The target is the ribbon-helix-helix protein CopG domain-containing protein from the TACK group.

Target sequence: MGKRGVFLRNIDEEVYREVKARAALLGITVSEAVNMALREWLRKPVVGVKGKRDYLKDLAERLASKYYEEGRKGFLVVVSEREYYLCSSIEECVVLLRRLYREKKIKRSIIREVKPKSVRFIEVGGGGIEVI

Starting binder sequence: NNLVRIFRILLRFALEAFEENGGGGITFTADFGPDGQVIDFELSEDEDEEEPTLEVHLENIEDPELRRELRRAQREILREFRERRRRNQ

Predicted structure:
Amino acid sequence: MGKRGVFLRNIDEEVYREVKARAALLGITVSEAVNMALREWLRKPVVGVKGKRDYLKDLAERLASKYYEEGRKGFLVVVSEREYYLCSSIEECVVLLRRLYREKKIKRSIIREVKPKSVRFIEVGGGGIEVI
Amino acid sequence: NNLVRIFRILLRFALEAFEENGGGGITFTADFGPDGQVIDFELSEDEDEEEPTLEVHLENIEDPELRRELRRAQREILREFRERRRRNQ
Repeated sequence: MGKRGVFLRNIDEEVYREVKARAALLGITVSEAVNMALREWLRKPVVGVKGKRDYLKDLAERLASKYYEEGRKGFLVVVSEREYYLCSSIEECVVLLRRLYREKKIKRSIIREVKPKSVRFIEVGGGGIEVI
Repeated sequence: NNLVRIFRILLRFALEAFEENGGGGITFTADFGPDGQVIDFELSEDEDEEEPTLEVHLENIEDPELRRELRRAQREILREFRERRRRNQ
């Protein structure tokens, strides 16, 4: 597989300087260090790129759990801390989202199905295995 | 109960939103767990791209048969979308 030269603009000079220093300490070329970093970056899931904490996703999970405990089912649509809905079908969700996106010009929403999480009990012994 | 059906419906909606937003970037992420299937779809707009893009992420789908079905559905829906846009131009 061929290697190519590339030109990157707007690289942080301090970061690059530190990469050069570390490469020298480790006895590798800067190109080797950069390739190592790029391969590692490619191995990471994309899901975690948007920062340390995703409050909207955390809220969606809490609301879904609350609705399940209340015995409700459906599709939760979360727009903000103060704006969320529970739809009975995915088609209803789409009608709602189309209105919200078009009229309120929202930039982000999370759709989460509300259903029970699996719970498994494991018993030791043969005669009295129970599953709830 | 049909994750592929839900995926198709939501992806079609994401493409509608992409088209109505004048081609701004849209990120669509499906996150299906191996147990107690949980569908998290994030619809967002990134304005930093000169050419609008659509990203579909299925890396967290551990079931290879389900992943293949979702990729097939994705290709079909994108083909429909591209064909419709050609006719309307």

Every structure and effect described here is a prediction, and nothing has been measured.

The first design carries the binder mutation Q37D, and predicted affinity is essentially unchanged. In the binder's second strand, glutamine rests against the target's K115. Aspartate instead forms a salt bridge with target R112 and a backbone hydrogen bond with target E113. The pose shifts and the binder's first helix loses some hydrophobic contacts, perhaps offsetting these gains. The starting sequence remains the parent, the best design so far.

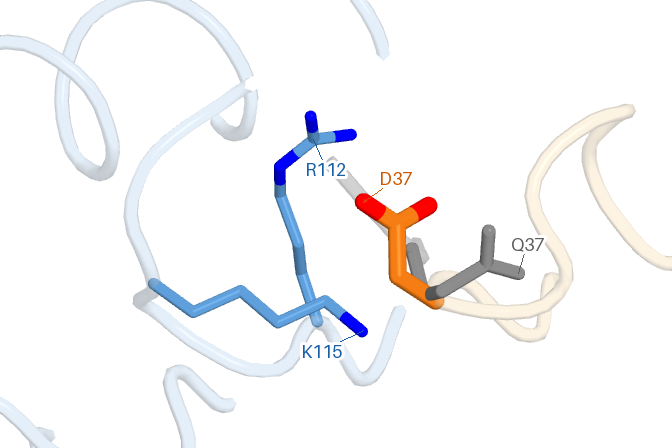
Q37D near target R112 and K115, with the old binder overlaid on the new pose, the old side chain gray, the new one orange and target residues blue. Each close-up shows one of several predicted models, with close polar atoms joined by dashes; the text follows the consensus of the predictions, so the two can differ.

F13R, in the first helix, is predicted to diminish binding. Phenylalanine lies against the target's V94, L97 and R98, whereas the arginine variant cannot be placed reliably. A positive charge probably suits neither the hydrophobic side chains nor the neighboring arginine.

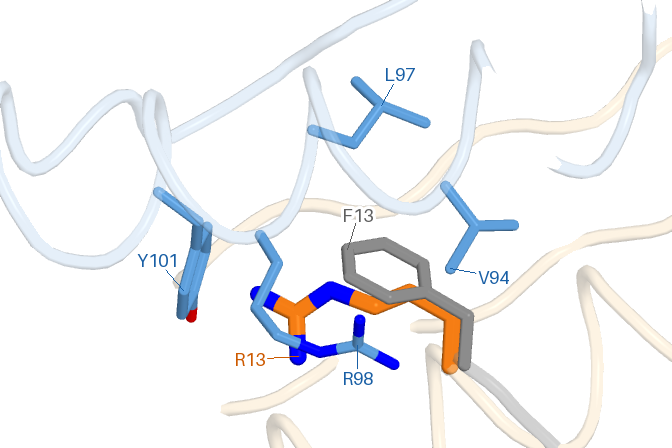
F13R overlaid on the parent's pose, with target V94, L97, R98 and Y101.

I6A is computed to be unfavorable. This helix isoleucine touches the target's F75 and I90, while alanine reaches only I90. The binder shifts, and its second strand loses backbone hydrogen bonds to target S109 and I111, suggesting that a smaller side chain here can unsettle distant contacts.

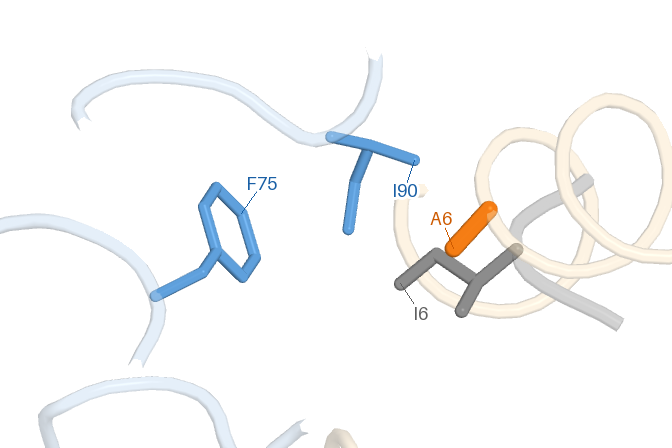
I6A beside target F75 and I90.

With E47D, predicted affinity rises, and this design becomes the parent. Neither residue at this loop position contacts the target consistently, so local contacts do not explain the gain. The second strand does change register: binder I39 replaces F41 as the backbone partner of target I111, and F41 pairs with target S109. Binder F13 also gains target Y101, and binder D35 gains a hydrogen bond to target R112. The benefit may come from this new arrangement.

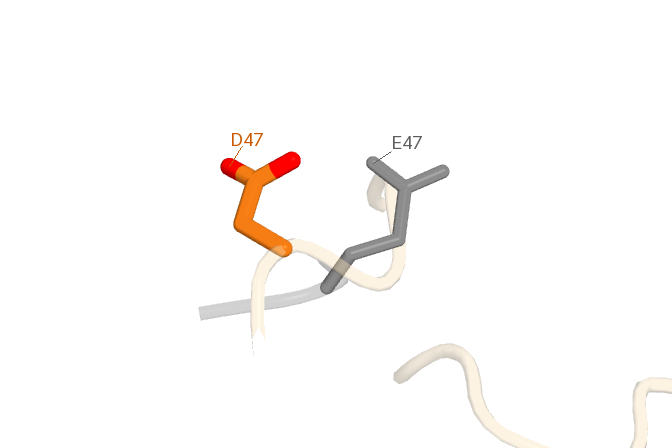
E47D, with the old binder overlaid on the new pose and no target residue close enough to draw.

Combining F13L and E42S is predicted to diminish binding. Leucine keeps the target's L97 and R98 but loses V94 and Y101, while serine, in the second strand, gives up glutamate's contact with target R108. The binder adopts a different pose. Either shortened side chain could be responsible.

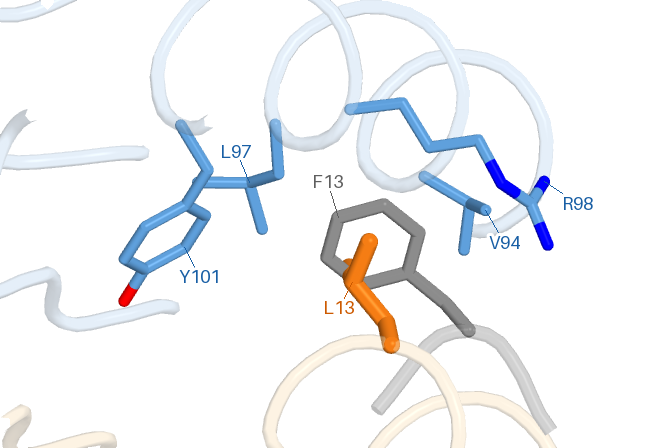
F13L among target V94, L97, R98 and Y101.

The next design carries D40Q, and predicted affinity falls. This strand aspartate contacts the target's I110 and forms a salt bridge with its R108, despite sitting near the like-charged target D54. Glutamine holds no lasting contact, and the pose changes. The salt bridge seems to be worth more than relief from the repulsion.

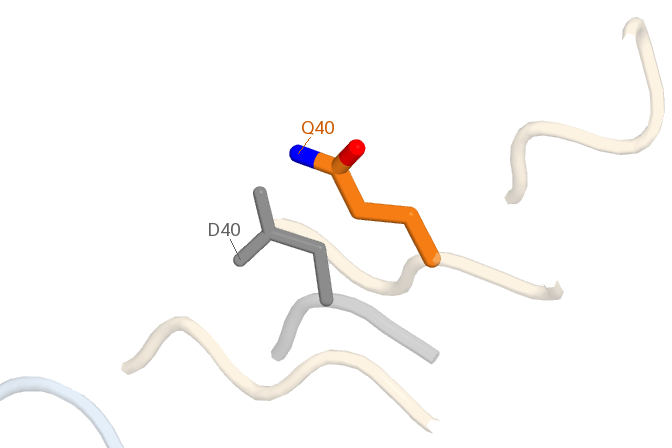
D40Q, with the old binder overlaid on the new pose and no target residue within drawing range.

F41V, one position along, is computed to be unfavorable. Phenylalanine leans against the target's Y101, and its backbone hydrogen-bonds to that residue and to target S109. With valine these contacts vanish and the binder sits differently. Valine generally suits strands, but it may be too short to brace this one against the tyrosine.

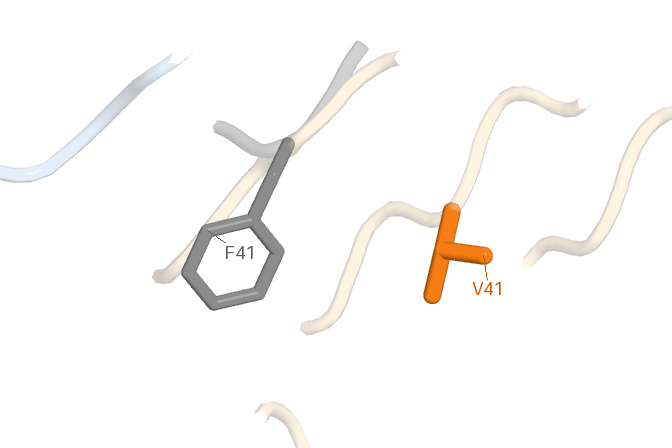
F41V, with the old binder superimposed on the new pose and no target residue near enough to show.

Together, G36E and V38W are predicted to diminish binding. The loop glycine has no stable contact, and glutamate only grazes the target's S118. In the strand, valine's packing against target R112 gives way to tryptophan's marginal contact with target K57. The binder shifts, losing the pairing of its I39 with target I111 while its T27 pairs with target K107 and S109. The two mutations' effects cannot be separated.

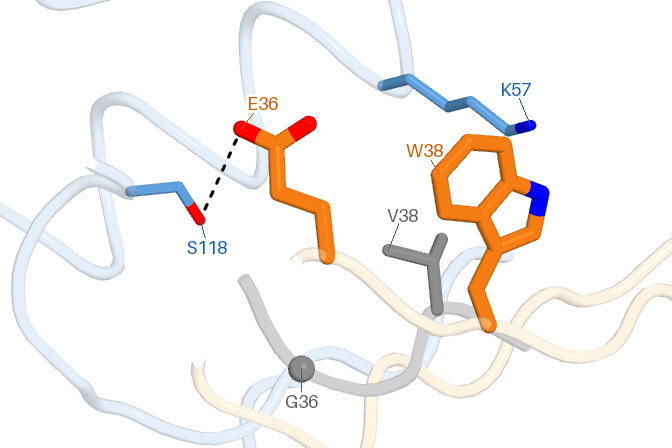
G36E and V38W with target K57 and S118, the old binder overlaid on the new pose.

A17Q is predicted to boost binding greatly, and it joins E47D in the parent. Alanine in the first helix makes no sustained contact, while the longer glutamine just reaches the target's Y101. Binder D40 also gains a salt bridge with target K57. Glutamine may help fill the space beside the tyrosine, although such modest changes do not fully explain so large an effect.

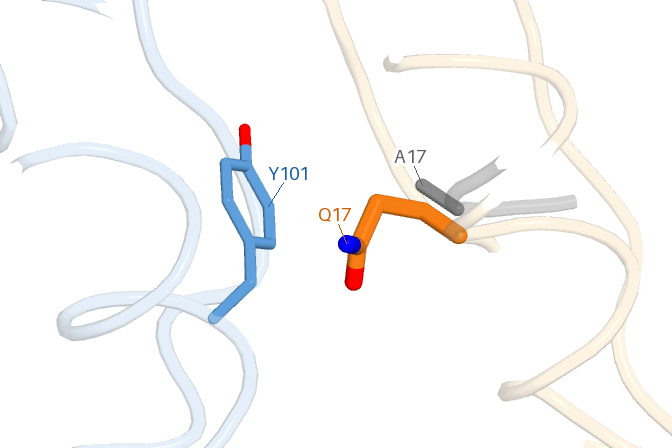
A17Q beside target Y101.

With E16I, predicted affinity falls. The helix glutamate forms a salt bridge with the target's R98, which isoleucine merely brushes. Binder E20 picks up a bridge to that arginine and binder E45 gains one to target K107, but the strand loses packing against target I110 and I111. An acidic residue appears the better match for this basic surface.

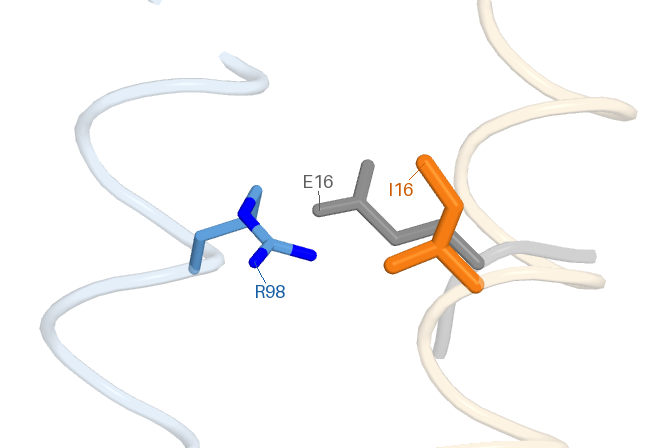
E16I near target R98, with the old binder overlaid on the new pose.

F13Y is computed to be strongly unfavorable. Of the target's V94, L97, R98 and Y101, all contacted by phenylalanine, tyrosine keeps only R98. The pose shifts, and binder L10 loses target I111. Tyrosine adds just a hydroxyl, but a snug, largely hydrophobic site may offer that group neither room nor a hydrogen-bond partner.

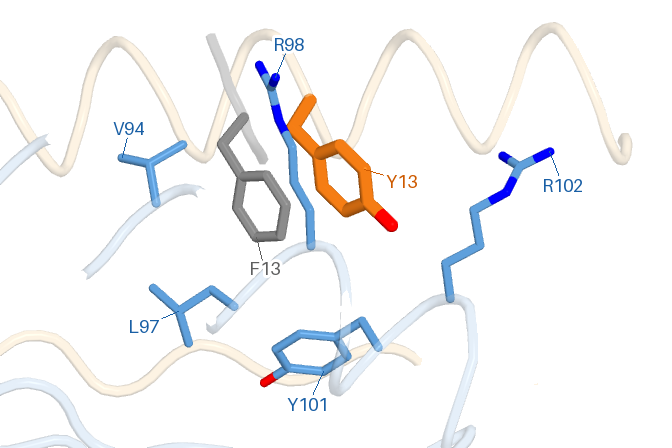
F13Y with target V94, L97, R98, Y101 and R102.

For G36N, predicted affinity falls sharply. Glycine has no persistent contact, and asparagine adds only a glancing one with the target's R112. Meanwhile the binder moves, and its D35 and V38 both lose their hold on that arginine. Glycine permits unusual backbone angles, which this loop may need to position its neighbors.

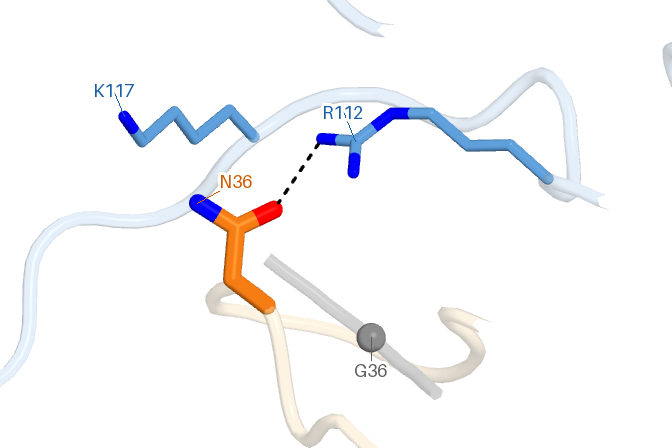
G36N near target R112 and K117, with the old binder overlaid on the new pose.

Pairing F13I with E16H is predicted to diminish binding severely. No trustworthy pose emerges, so new contacts cannot be assigned. The design removes both the ring that sits among the target's V94, L97, R98 and Y101 and the charge that pairs with R98. Both losses plausibly matter, but their shares are unknown.

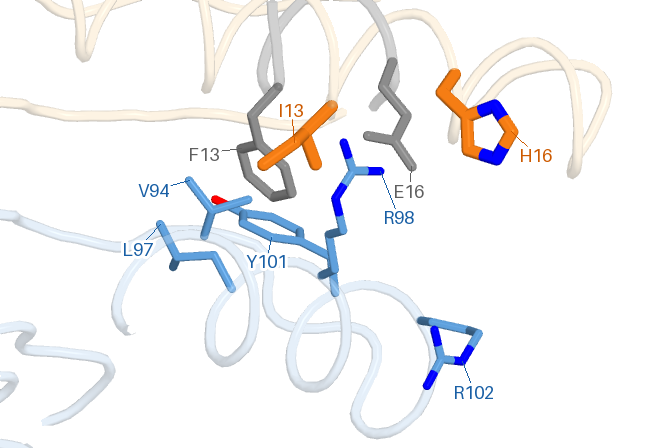
F13I and E16H with target V94, L97, R98, Y101 and R102.

R5Y, early in the first helix, is computed to be highly unfavorable. Arginine's salt bridge with the target's E91 becomes a hydrogen bond from tyrosine, and the binder takes up a different pose. This design alone cannot distinguish the cost of losing the charge from that of adding a rigid ring.

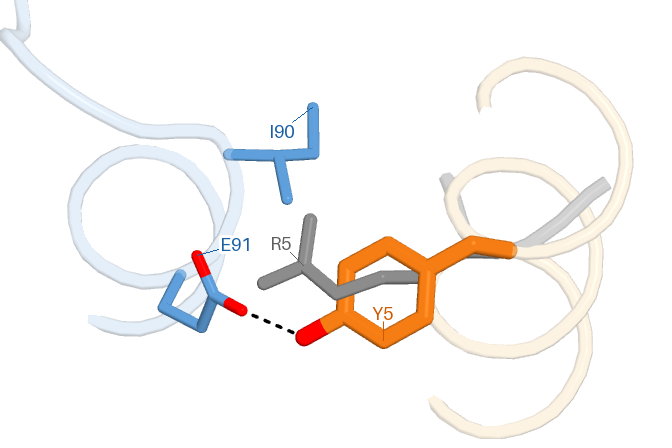
R5Y beside target I90 and E91.

With I6Q and Q37I together, predicted affinity rises, and both pass into the parent. At position 6, glutamine keeps the target's I90 but loses F75. At position 37, faint contacts with target I111, R112 and E113 give way to backbone hydrogen bonding with E113. Binder I9 also gains target E91 and V94. Isoleucine's preference for strands may steady the pairing, but neither mutation is tested alone, so neither can take the credit.

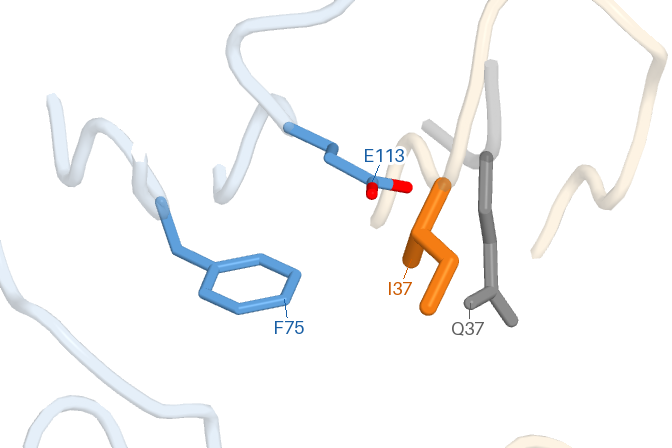
Q37I, shown with target F75 and E113.

R5I leaves predicted affinity about where it is, and the parent is kept. Isoleucine loses the salt bridge to the target's E91 and makes no regular contact, while binder E45 gains a bridge to target K107. The bridge at position 5 thus looks dispensable, suggesting that the R5Y result owes more to the ring than to the lost charge.

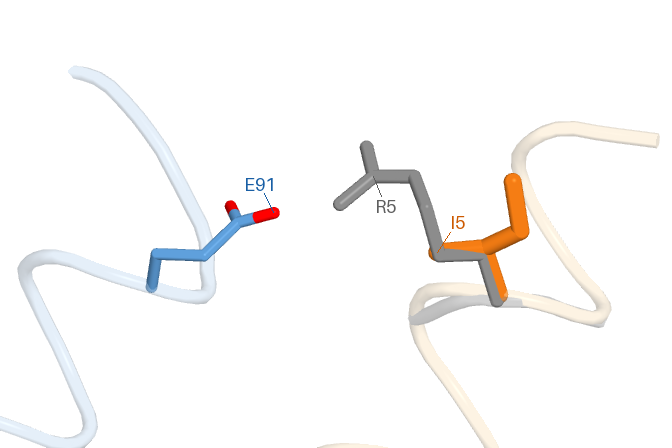
R5I near target E91.

The best design overall carries I6Q, A17Q, Q37I and E47D. Its predicted binding is far better than that of the starting sequence, and its interface is modelled with confidence.

Final binder sequence: NNLVRQFRILLRFALEQFEENGGGGITFTADFGPDGIVIDFELSEDDDEEEPTLEVHLENIEDPELRRELRRAQREILREFRERRRRNQ

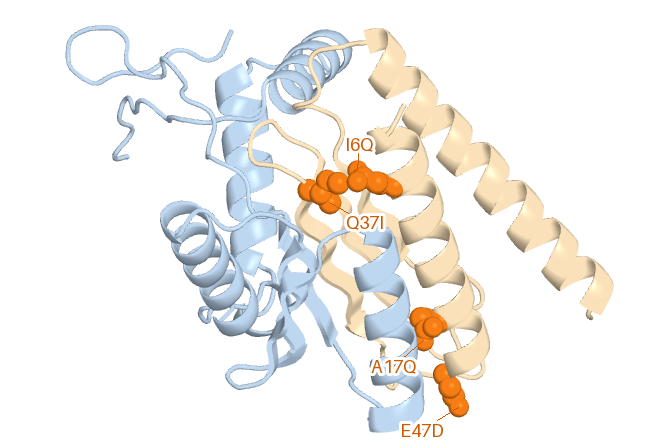
The final complex, with the target pale blue, the binder pale orange and side chains that differ from the start as orange spheres.

Against this target, the predictions favor a binder that presents a helix and a strand. On the helix, they favor phenylalanine at 13, set among target V94, L97, R98 and Y101, with glutamine at 17 also reaching Y101. Acidic side chains at binder positions 16 and 20 meet target R98 and R102, while hydrophobic ones at 9 and 10 cover target I90. Binder position 5 accepts arginine or isoleucine, and position 6 accepts isoleucine or, at least alongside Q37I, glutamine.

On the strand, the favored arrangement pairs the backbones of binder I37, I39, F41 and L43 with target E113, I111, S109 and K107, respectively. Aspartate at 40 serves target R108, and phenylalanine is preferred to valine at 41. In the binder's loops, the predictions favor glycine at 36, next to a D35 that engages target R112 and R120, and aspartate at 47, for reasons that remain unclear. They argue against replacing binder F13 or G36, removing the charge at 16 or 40, shrinking position 6 to alanine, or placing tyrosine at 5.